The target is a peptidase.

Target sequence: MTTVVIDFKEGKVLADRQTTQTHYEKFSIFHMVTGTEPKINKDSFSIEANDKIHKVGDVVLVGSGDRDEVLRLVKEYTHRNHIPKPKTDNVTLAVVRKKGDGLFVELYDGKKGKYSWNSPVWDFNIIQGNENTITFGSGGDYAYGAIKAGLTSEEAMVAASKCDKYTSFEYDVVTL

Starting binder sequence: MLIRLSTRVEALPGESDDEFAERFAEIREAMEEYIDRVEEGEDPEEAEAELERRLRRLFAPRQ

Folding the sequences together gives this model.
Amino acid sequence: MTTVVIDFKEGKVLADRQTTQTHYEKFSIFHMVTGTEPKINKDSFSIEANDKIHKVGDVVLVGSGDRDEVLRLVKEYTHRNHIPKPKTDNVTLAVVRKKGDGLFVELYDGKKGKYSWNSPVWDFNIIQGNENTITFGSGGDYAYGAIKAGLTSEEAMVAASKCDKYTSFEYDVVTL
Amino acid sequence: MLIRLSTRVEALPGESDDEFAERFAEIREAMEEYIDRVEEGEDPEEAEAELERRLRRLFAPRQ
Repeated sequence: MTTVVIDFKEGKVLADRQTTQTHYEKFSIFHMVTGTEPKINKDSFSIEANDKIHKVGDVVLVGSGDRDEVLRLVKEYTHRNHIPKPKTDNVTLAVVRKKGDGLFVELYDGKKGKYSWNSPVWDFNIIQGNENTITFGSGGDYAYGAIKAGLTSEEAMVAASKCDKYTSFEYDVVTL
Repeated sequence: MLIRLSTRVEALPGESDDEFAERFAEIREAMEEYIDRVEEGEDPEEAEAELERRLRRLFAPRQ
């Protein structure tokens, strides 16, 4: 889970530092004795600097969703200079580079294929400009709203952390 | 100026991973070329027609 902000005007990419796993914990002995299924919902998380924003030469990659899929895509981009087919629909990846006085962004959004036997597909966008905001991840809409309400991108990351339990207060910034 | 182009890219029937990567690279190149032409002041309708022509072949079944 993640909050990403791509600030075209300032030429910045921001991402929080939290990786979150949500799981139910049950005592198997408790199940056997009572015949009930008590569920203890625990979130576990880690805070890791420089874990979500990846520099590859002059290009910055940042993703949300399935962390293993994001890392696989970054590896393929780093070694083969292309983005392969998605293996999951739970992934968003942005490939960001500077162009002129603004940014050129390739945005890859994983979607379910048309049929159940099809692999996932990319909704692919190219966005170029010098005054725009792209946000994504579990806190993305909160950050977007904050920016449209007049907050800076940094302030929007903090605002998203207050609204989304999957977004850390700590964040990374890369300027292009 | 803000330019946004969108498309959906899925593997064609029988397409290998390498074939997909090559075709996708051509799709990206076509979309980036459109943006470059518009930024250079070319007629957007002419640039869009050329983009549509290139993309139509790239999404056609390979048979």

All structures and outcomes here are computed predictions, and none has been confirmed by experiment.

## Design 1: positions 3 and 15

Changing the binder's I to M at position 3 and E to I at position 15 is predicted to hurt binding badly. In the starting design, strand residue I3 forms a backbone hydrogen bond with the target's Q128, while loop residue E15 only grazes the target's K85. The variant cannot be placed reliably on the target, and the old contacts do not explain why.

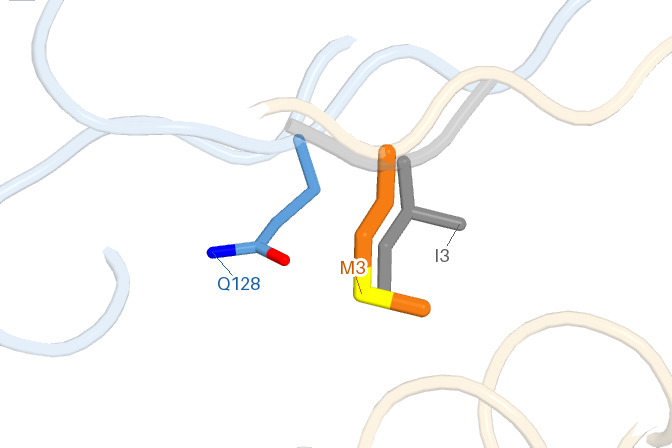
I to M at position 3 near the target's Q128, with the old side chain gray, the new one orange and target residues blue. Throughout, dashed lines are the polar contacts of just the one model drawn; the text goes by what most predictions agree on, which may be fewer bonds.

## Design 2: positions 2 and 28

The variant with L to M at position 2 and R to M at position 28 loses much of its predicted affinity. In the starting design, loop residue L2 rests against the target's N132 and helix residue R28 against its F124. The variant has no dependable bound model. M keeps a long chain at 28 but drops the charge, which may matter.

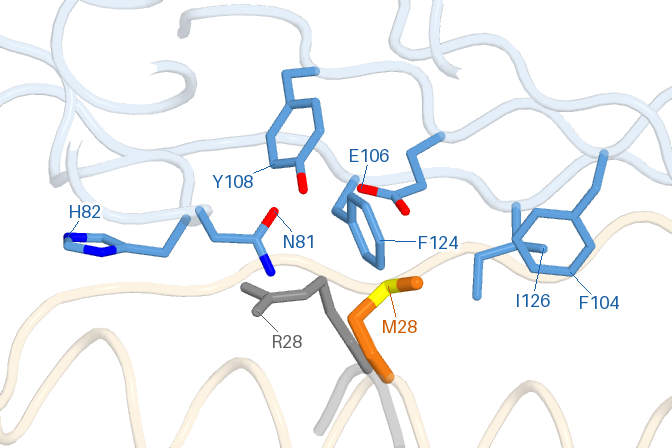
R to M at position 28, with target residues including E106, Y108 and F124.

## Design 3: positions 8 and 20

Against the starting design, R to Q at position 8 with F to K at position 20 is computed to be far worse. R8 normally lies against the target's V121 and forms a salt bridge with its D123, while helix residue F20 leans on the target's P84 and K85. The variant's placement is uncertain. Either losing the charge pair or putting a positive charge beside K85 could be responsible.

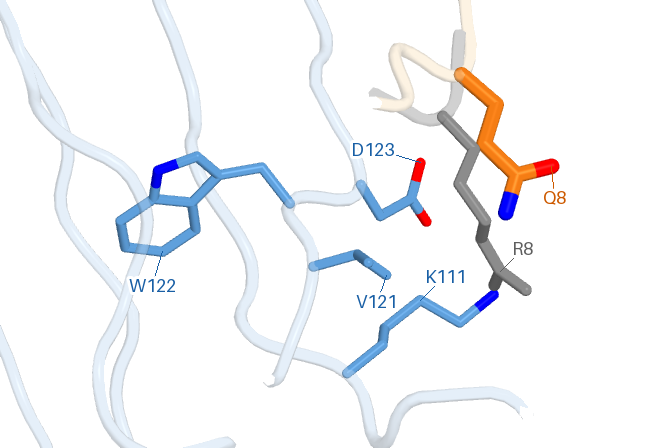
R to Q at position 8, with the target's K111, V121, W122 and D123.

## Design 4: positions 4 and 12

With R to V at position 4 and L to F at position 12, the binder likely ranks above the starting design. V4 gives up the hydrogen bond from R4 to the target's N125 but stays against its I127. Position 12 has no consistent target contact either way, although neighboring A11 now meets the target's K85. A β-branched V plausibly suits both the strand and the nonpolar I127, but the substitutions' effects cannot be separated. This design becomes the current lead.

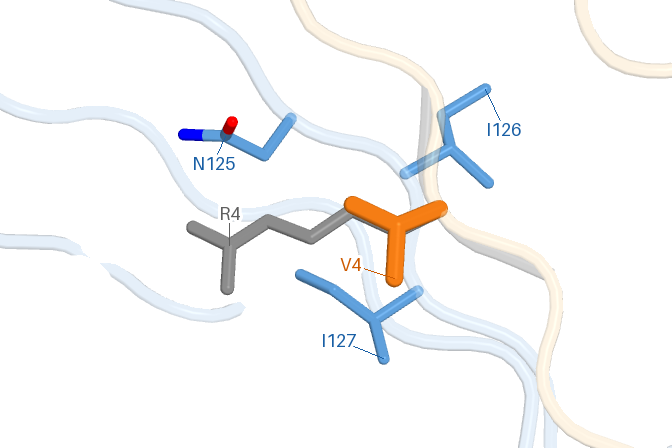
R to V at position 4, with the target's N125, I126 and I127.

## Design 5: positions 24 and 28

With F to W at position 24 and R to I at position 28, predicted binding comes out weaker than for the current lead. W24 keeps the target's Y108 and F124, hydrogen-bonds to Y108 and trades W122 for H82. I28 still touches the target's E106 and F124 but cannot form R28's salt bridge to E106. The binder's F20 also leaves P84 and W122, and its I35 leaves I126, suggesting that the helix sits less well.

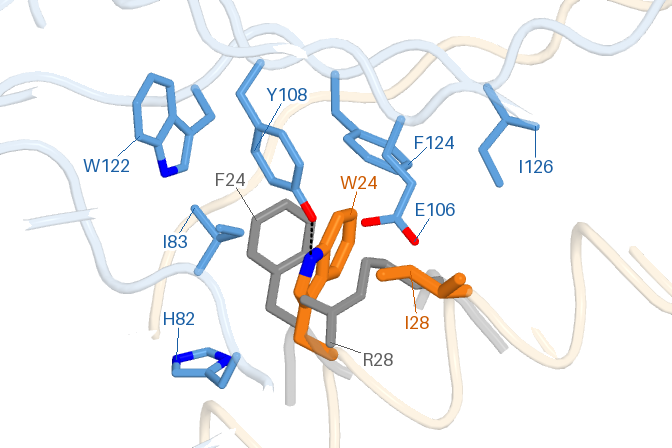
F to W at position 24 and R to I at position 28, with target residues including H82, E106, Y108 and F124.

## Design 6: positions 2 and 32

L to H at position 2 with E to V at position 32 looks binding-neutral in the prediction. H2 stays against the target's N132 and adds a hydrogen bond to it. V32 loses the salt bridge from E32 to the target's R97 and only brushes F104 and I126, while the binder's E39 gains a salt bridge to K99. Gains and losses may cancel, and the current lead stands.

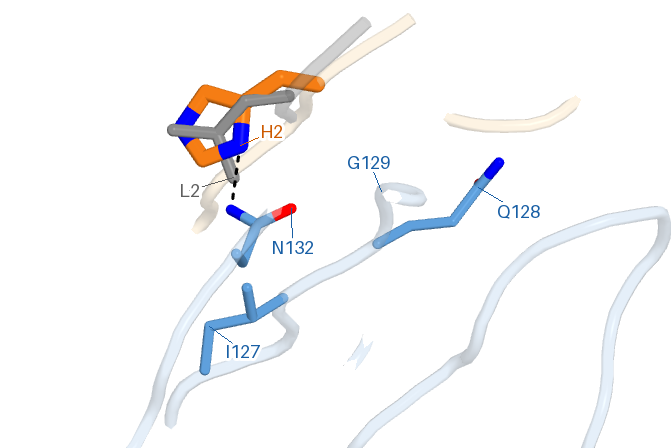
L to H at position 2, with the target's I127, Q128, G129 and N132.

## Design 7: positions 4 and 10

The variant with V to R at position 4 and E to D at position 10 loses predicted affinity. R4 regains its hydrogen bond to the target's N125, and D10 touches the target's V121 as E10 does. Elsewhere, the binder's A11 loses K85 and its D18 loses a salt bridge to R80. The result fits a preference for V at 4, though D10 may contribute.

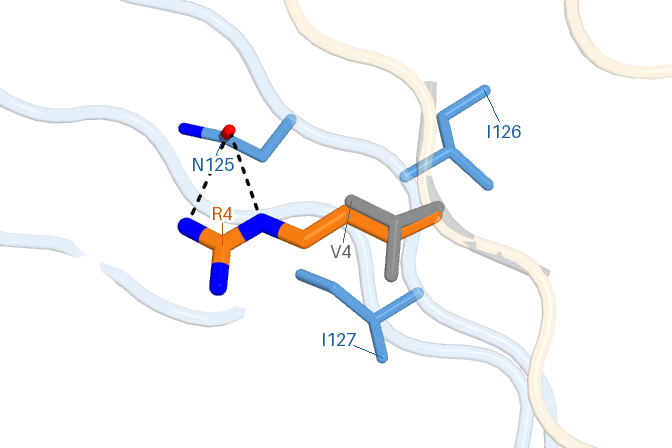
V to R at position 4, with the target's N125, I126 and I127.

## Design 8: positions 20 and 28

Against the current lead, F to I at position 20 with R to E at position 28 is computed to be far worse. In the lead, F20 contacts the target's P84, K85 and W122, and R28 pairs with its E106. No trustworthy complex emerges for the variant. E28 would face a like charge and I20 lacks the broad ring, so both are plausible causes.

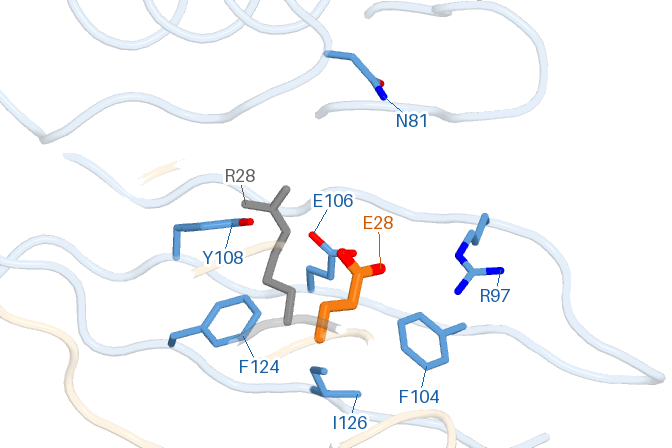
R to E at position 28, with target residues including R97, E106 and F124.

## Design 9: positions 5 and 10

With L to T at position 5 and E to A at position 10, the binder likely ranks far above the current lead. T5 keeps the backbone hydrogen bond to the target's I126, A10 stays against its V121, and the binder's I35 gains contact with Q128. These small changes do not explain so large a gain. T favors strands, and A removes a charge beside the nonpolar V121, so either could help. This design becomes the current lead.

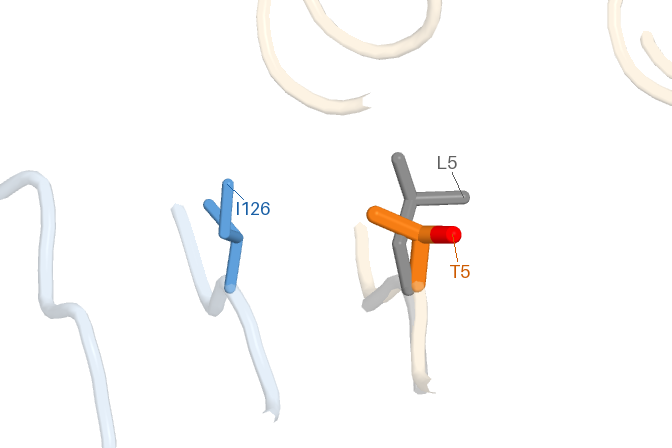
L to T at position 5, with the target's I126.

## Design 10: positions 3 and 39

With I to L at position 3 and E to S at position 39, predicted binding comes out about equal to the current lead, which stays. L3 preserves the backbone hydrogen bond to the target's Q128. The short S39 hardly reaches Q128, losing both E39's hydrogen bond to it and the salt bridge to the target's K99. Those helix contacts appear dispensable here.

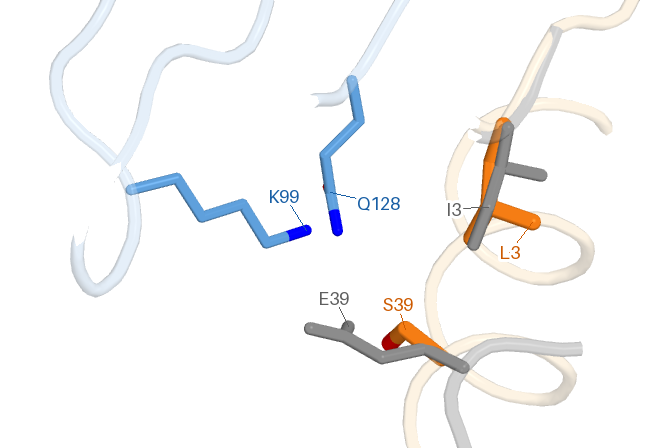
I to L at position 3 and E to S at position 39, with the target's K99 and Q128.

## Design 11: positions 5 and 15

T to E at position 5 with E to F at position 15 is predicted to hurt binding severely. In the current lead, T5 pairs through its backbone with the target's I126, and E15 makes a backbone hydrogen bond to its K85. The variant's binding position is unresolved. A charge near I126 may be unwelcome, or F15 may disturb the loop.

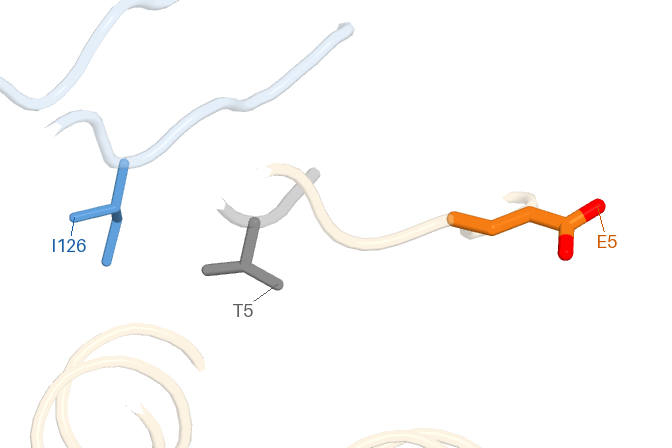
T to E at position 5 near the target's I126, with the variant laid onto the earlier design's pose.

## Design 12: positions 17 and 35

The variant with D to P at position 17 and I to F at position 35 suffers a large drop in predicted affinity. In the current lead, D17 forms a salt bridge with the target's K85, and I35 sits against its I126 and Q128. The variant yields no convincing bound arrangement. P removes the charge and could distort the helix, while F may be too bulky beside the target strand.

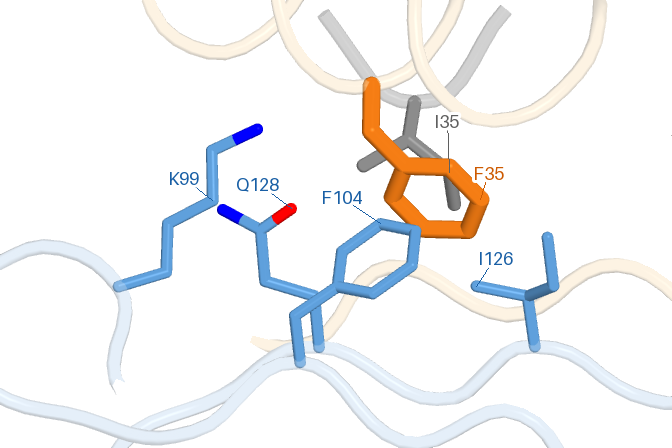
I to F at position 35, with the target's K99, F104, I126 and Q128.

## Design 13: positions 1 and 39

Against the current lead, M to G at position 1 with E to L at position 39 is computed to be far worse. G1, like M1, only skims the target's Q128, G129 and N130. L39 rests against Q128 without E39's hydrogen bond, and the salt bridge to the target's K99 passes to the binder's E32. Since design 10 tolerates losing those E39 bonds, their loss alone seems an insufficient explanation.

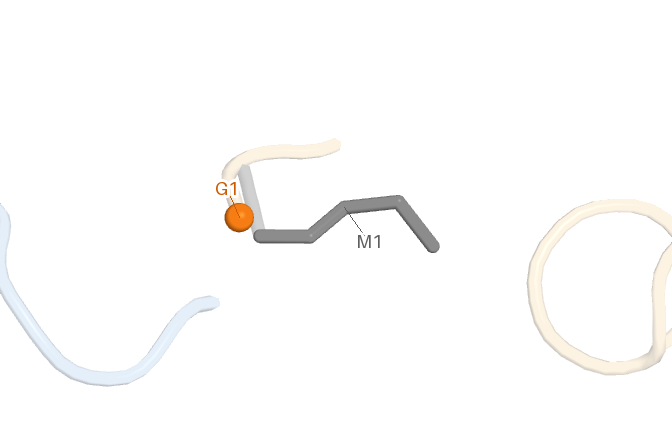
M to G at position 1, with no target residue close enough to be drawn.

## Design 14: positions 11 and 35

With A to Q at position 11 and I to V at position 35, the binder likely ranks above the current lead. The longer Q11 lies against the target's K85, which A11 scarcely reaches. V35 keeps the target's Q128 but loses I126. The binder's E15 and D17 also lose their bonds to K85, and its F20 leaves W122, so the contacts explain the gain only partly. This design becomes the current lead.

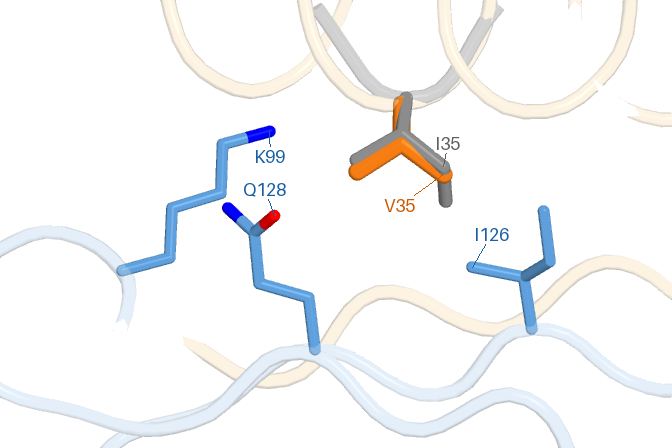
I to V at position 35, with the target's K99, I126 and Q128.

## Design 15: positions 5 and 24

With T to L at position 5 and F to L at position 24, predicted binding comes out about equal to the current lead, which is retained. L5 keeps the backbone bond to the target's I126. L24 holds the target's Y108 and exchanges W122 and F124 for I83. The binder's Q11 gains a hydrogen bond to K85 and its D17 a salt bridge, perhaps compensating. Neither T5 nor a ring at 24 seems essential.

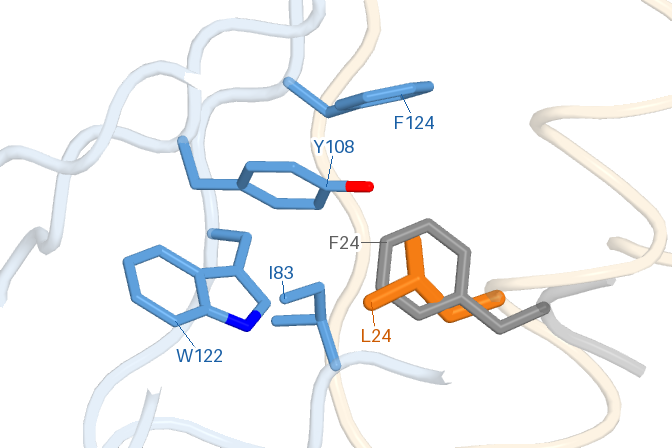
F to L at position 24, with the target's I83, Y108, W122 and F124.

## Design 16: positions 1 and 5

M to G at position 1 with T to L at position 5 is predicted to hurt binding greatly. G1 slips away from the target's N130, while L5 keeps its backbone bond to I126. The binder's F20 loses P84, and its E32 comes near the like-charged E106. Designs 13 and 15 cast suspicion on G1, which may loosen the start of the strand, though it is never tested alone.

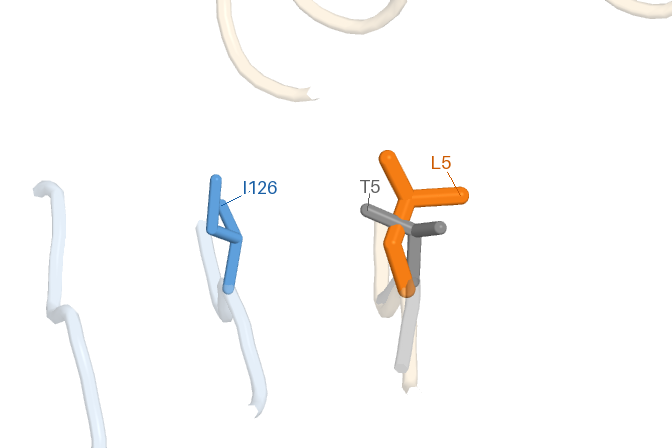
T to L at position 5, with the target's I126.

## Design 17: positions 24 and 39

The variant with F to L at position 24 and E to L at position 39 loses predicted affinity. L24 again contacts the target's I83 and Y108 without W122 and F124. L39 replaces a hydrogen bond to the target's Q128 with simple contact. Because design 15 tolerates L24, the likelier problem is a hydrophobic side chain beside the polar Q128.

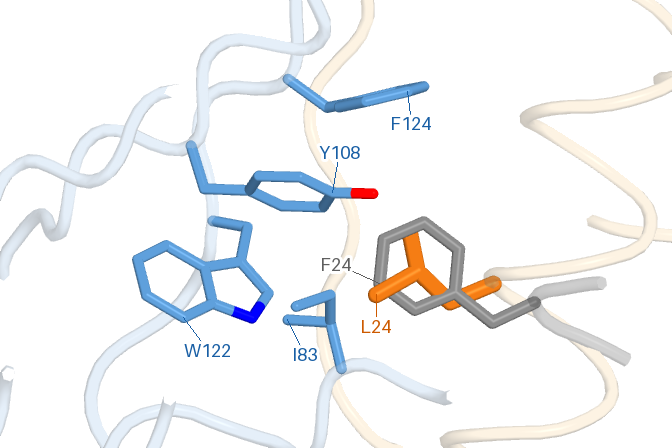
F to L at position 24, with the target's I83, Y108, W122 and F124.

## Design 18: positions 2 and 24

Against the current lead, L to M at position 2 with F to L at position 24 is computed to be about equivalent. M2 keeps the target's N132 and adds I127, while L24 repeats its shift toward I83. Tolerance of M2 here suggests that M28 is the problem in design 2, although the surrounding sequences differ. The current lead stands.

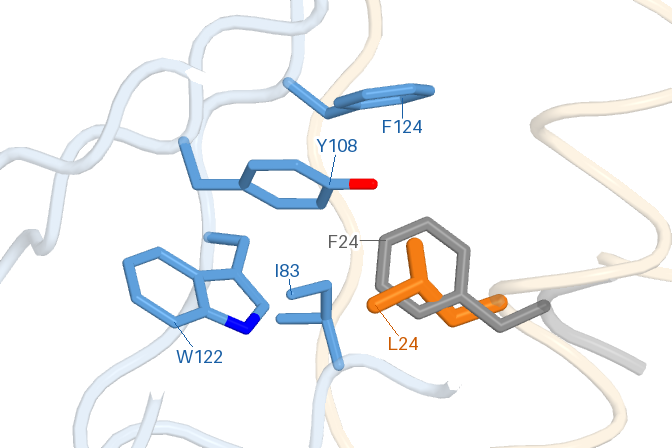
F to L at position 24, with the target's I83, Y108, W122 and F124.

## The best design

Design 14 is the best overall, with a confidently modelled interface and far stronger predicted binding than the start. It carries V4 and F12 from design 4, T5 and A10 from design 9, and its own Q11 and V35.

Final binder sequence: MLIVTSTRVAQFPGESDDEFAERFAEIREAMEEYVDRVEEGEDPEEAEAELERRLRRLFAPRQ

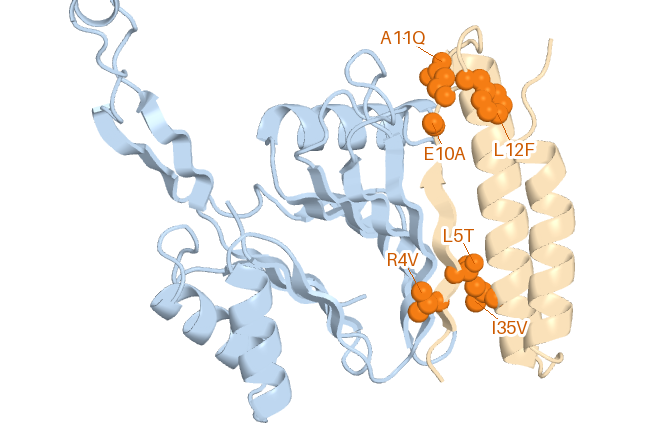
The whole final complex, with the target pale blue, the binder pale orange and side chains that differ from the start as orange spheres.

## What this target wants

The predictions favor a binder strand whose positions 3, 5, 7 and 9 pair through the backbone with the target's Q128, I126, F124 and W122. Along and just beyond it, they favor uncharged side chains: I or L at 3, V at 4, T or L at 5, A at 10 beside the target's V121 and Q at 11 beside its K85. R8 is the exception, pairing with the target's D123. Position 2 accepts L, H or M.

On the helix, the predictions favor F20 against the target's P84 and K85, F or L at 24 against its Y108, and R28 over F124 near E106. Every design replacing F20 or R28 fares worse. The binder's M31 covers the target's F124 and I126, and a compact V or I suits 35. The acidic E32 and D36 meet the target's R97 and K99, though E32 appears replaceable. Position 39 does best with a polar E or S beside Q128.

The predictions disfavor G at 1 and L at 39, and more tentatively E at 5, bulky hydrophobes at 15, P at 17, W at 24 and F at 35. Every substitution is tested in a pair, so all these single-position preferences remain inferences.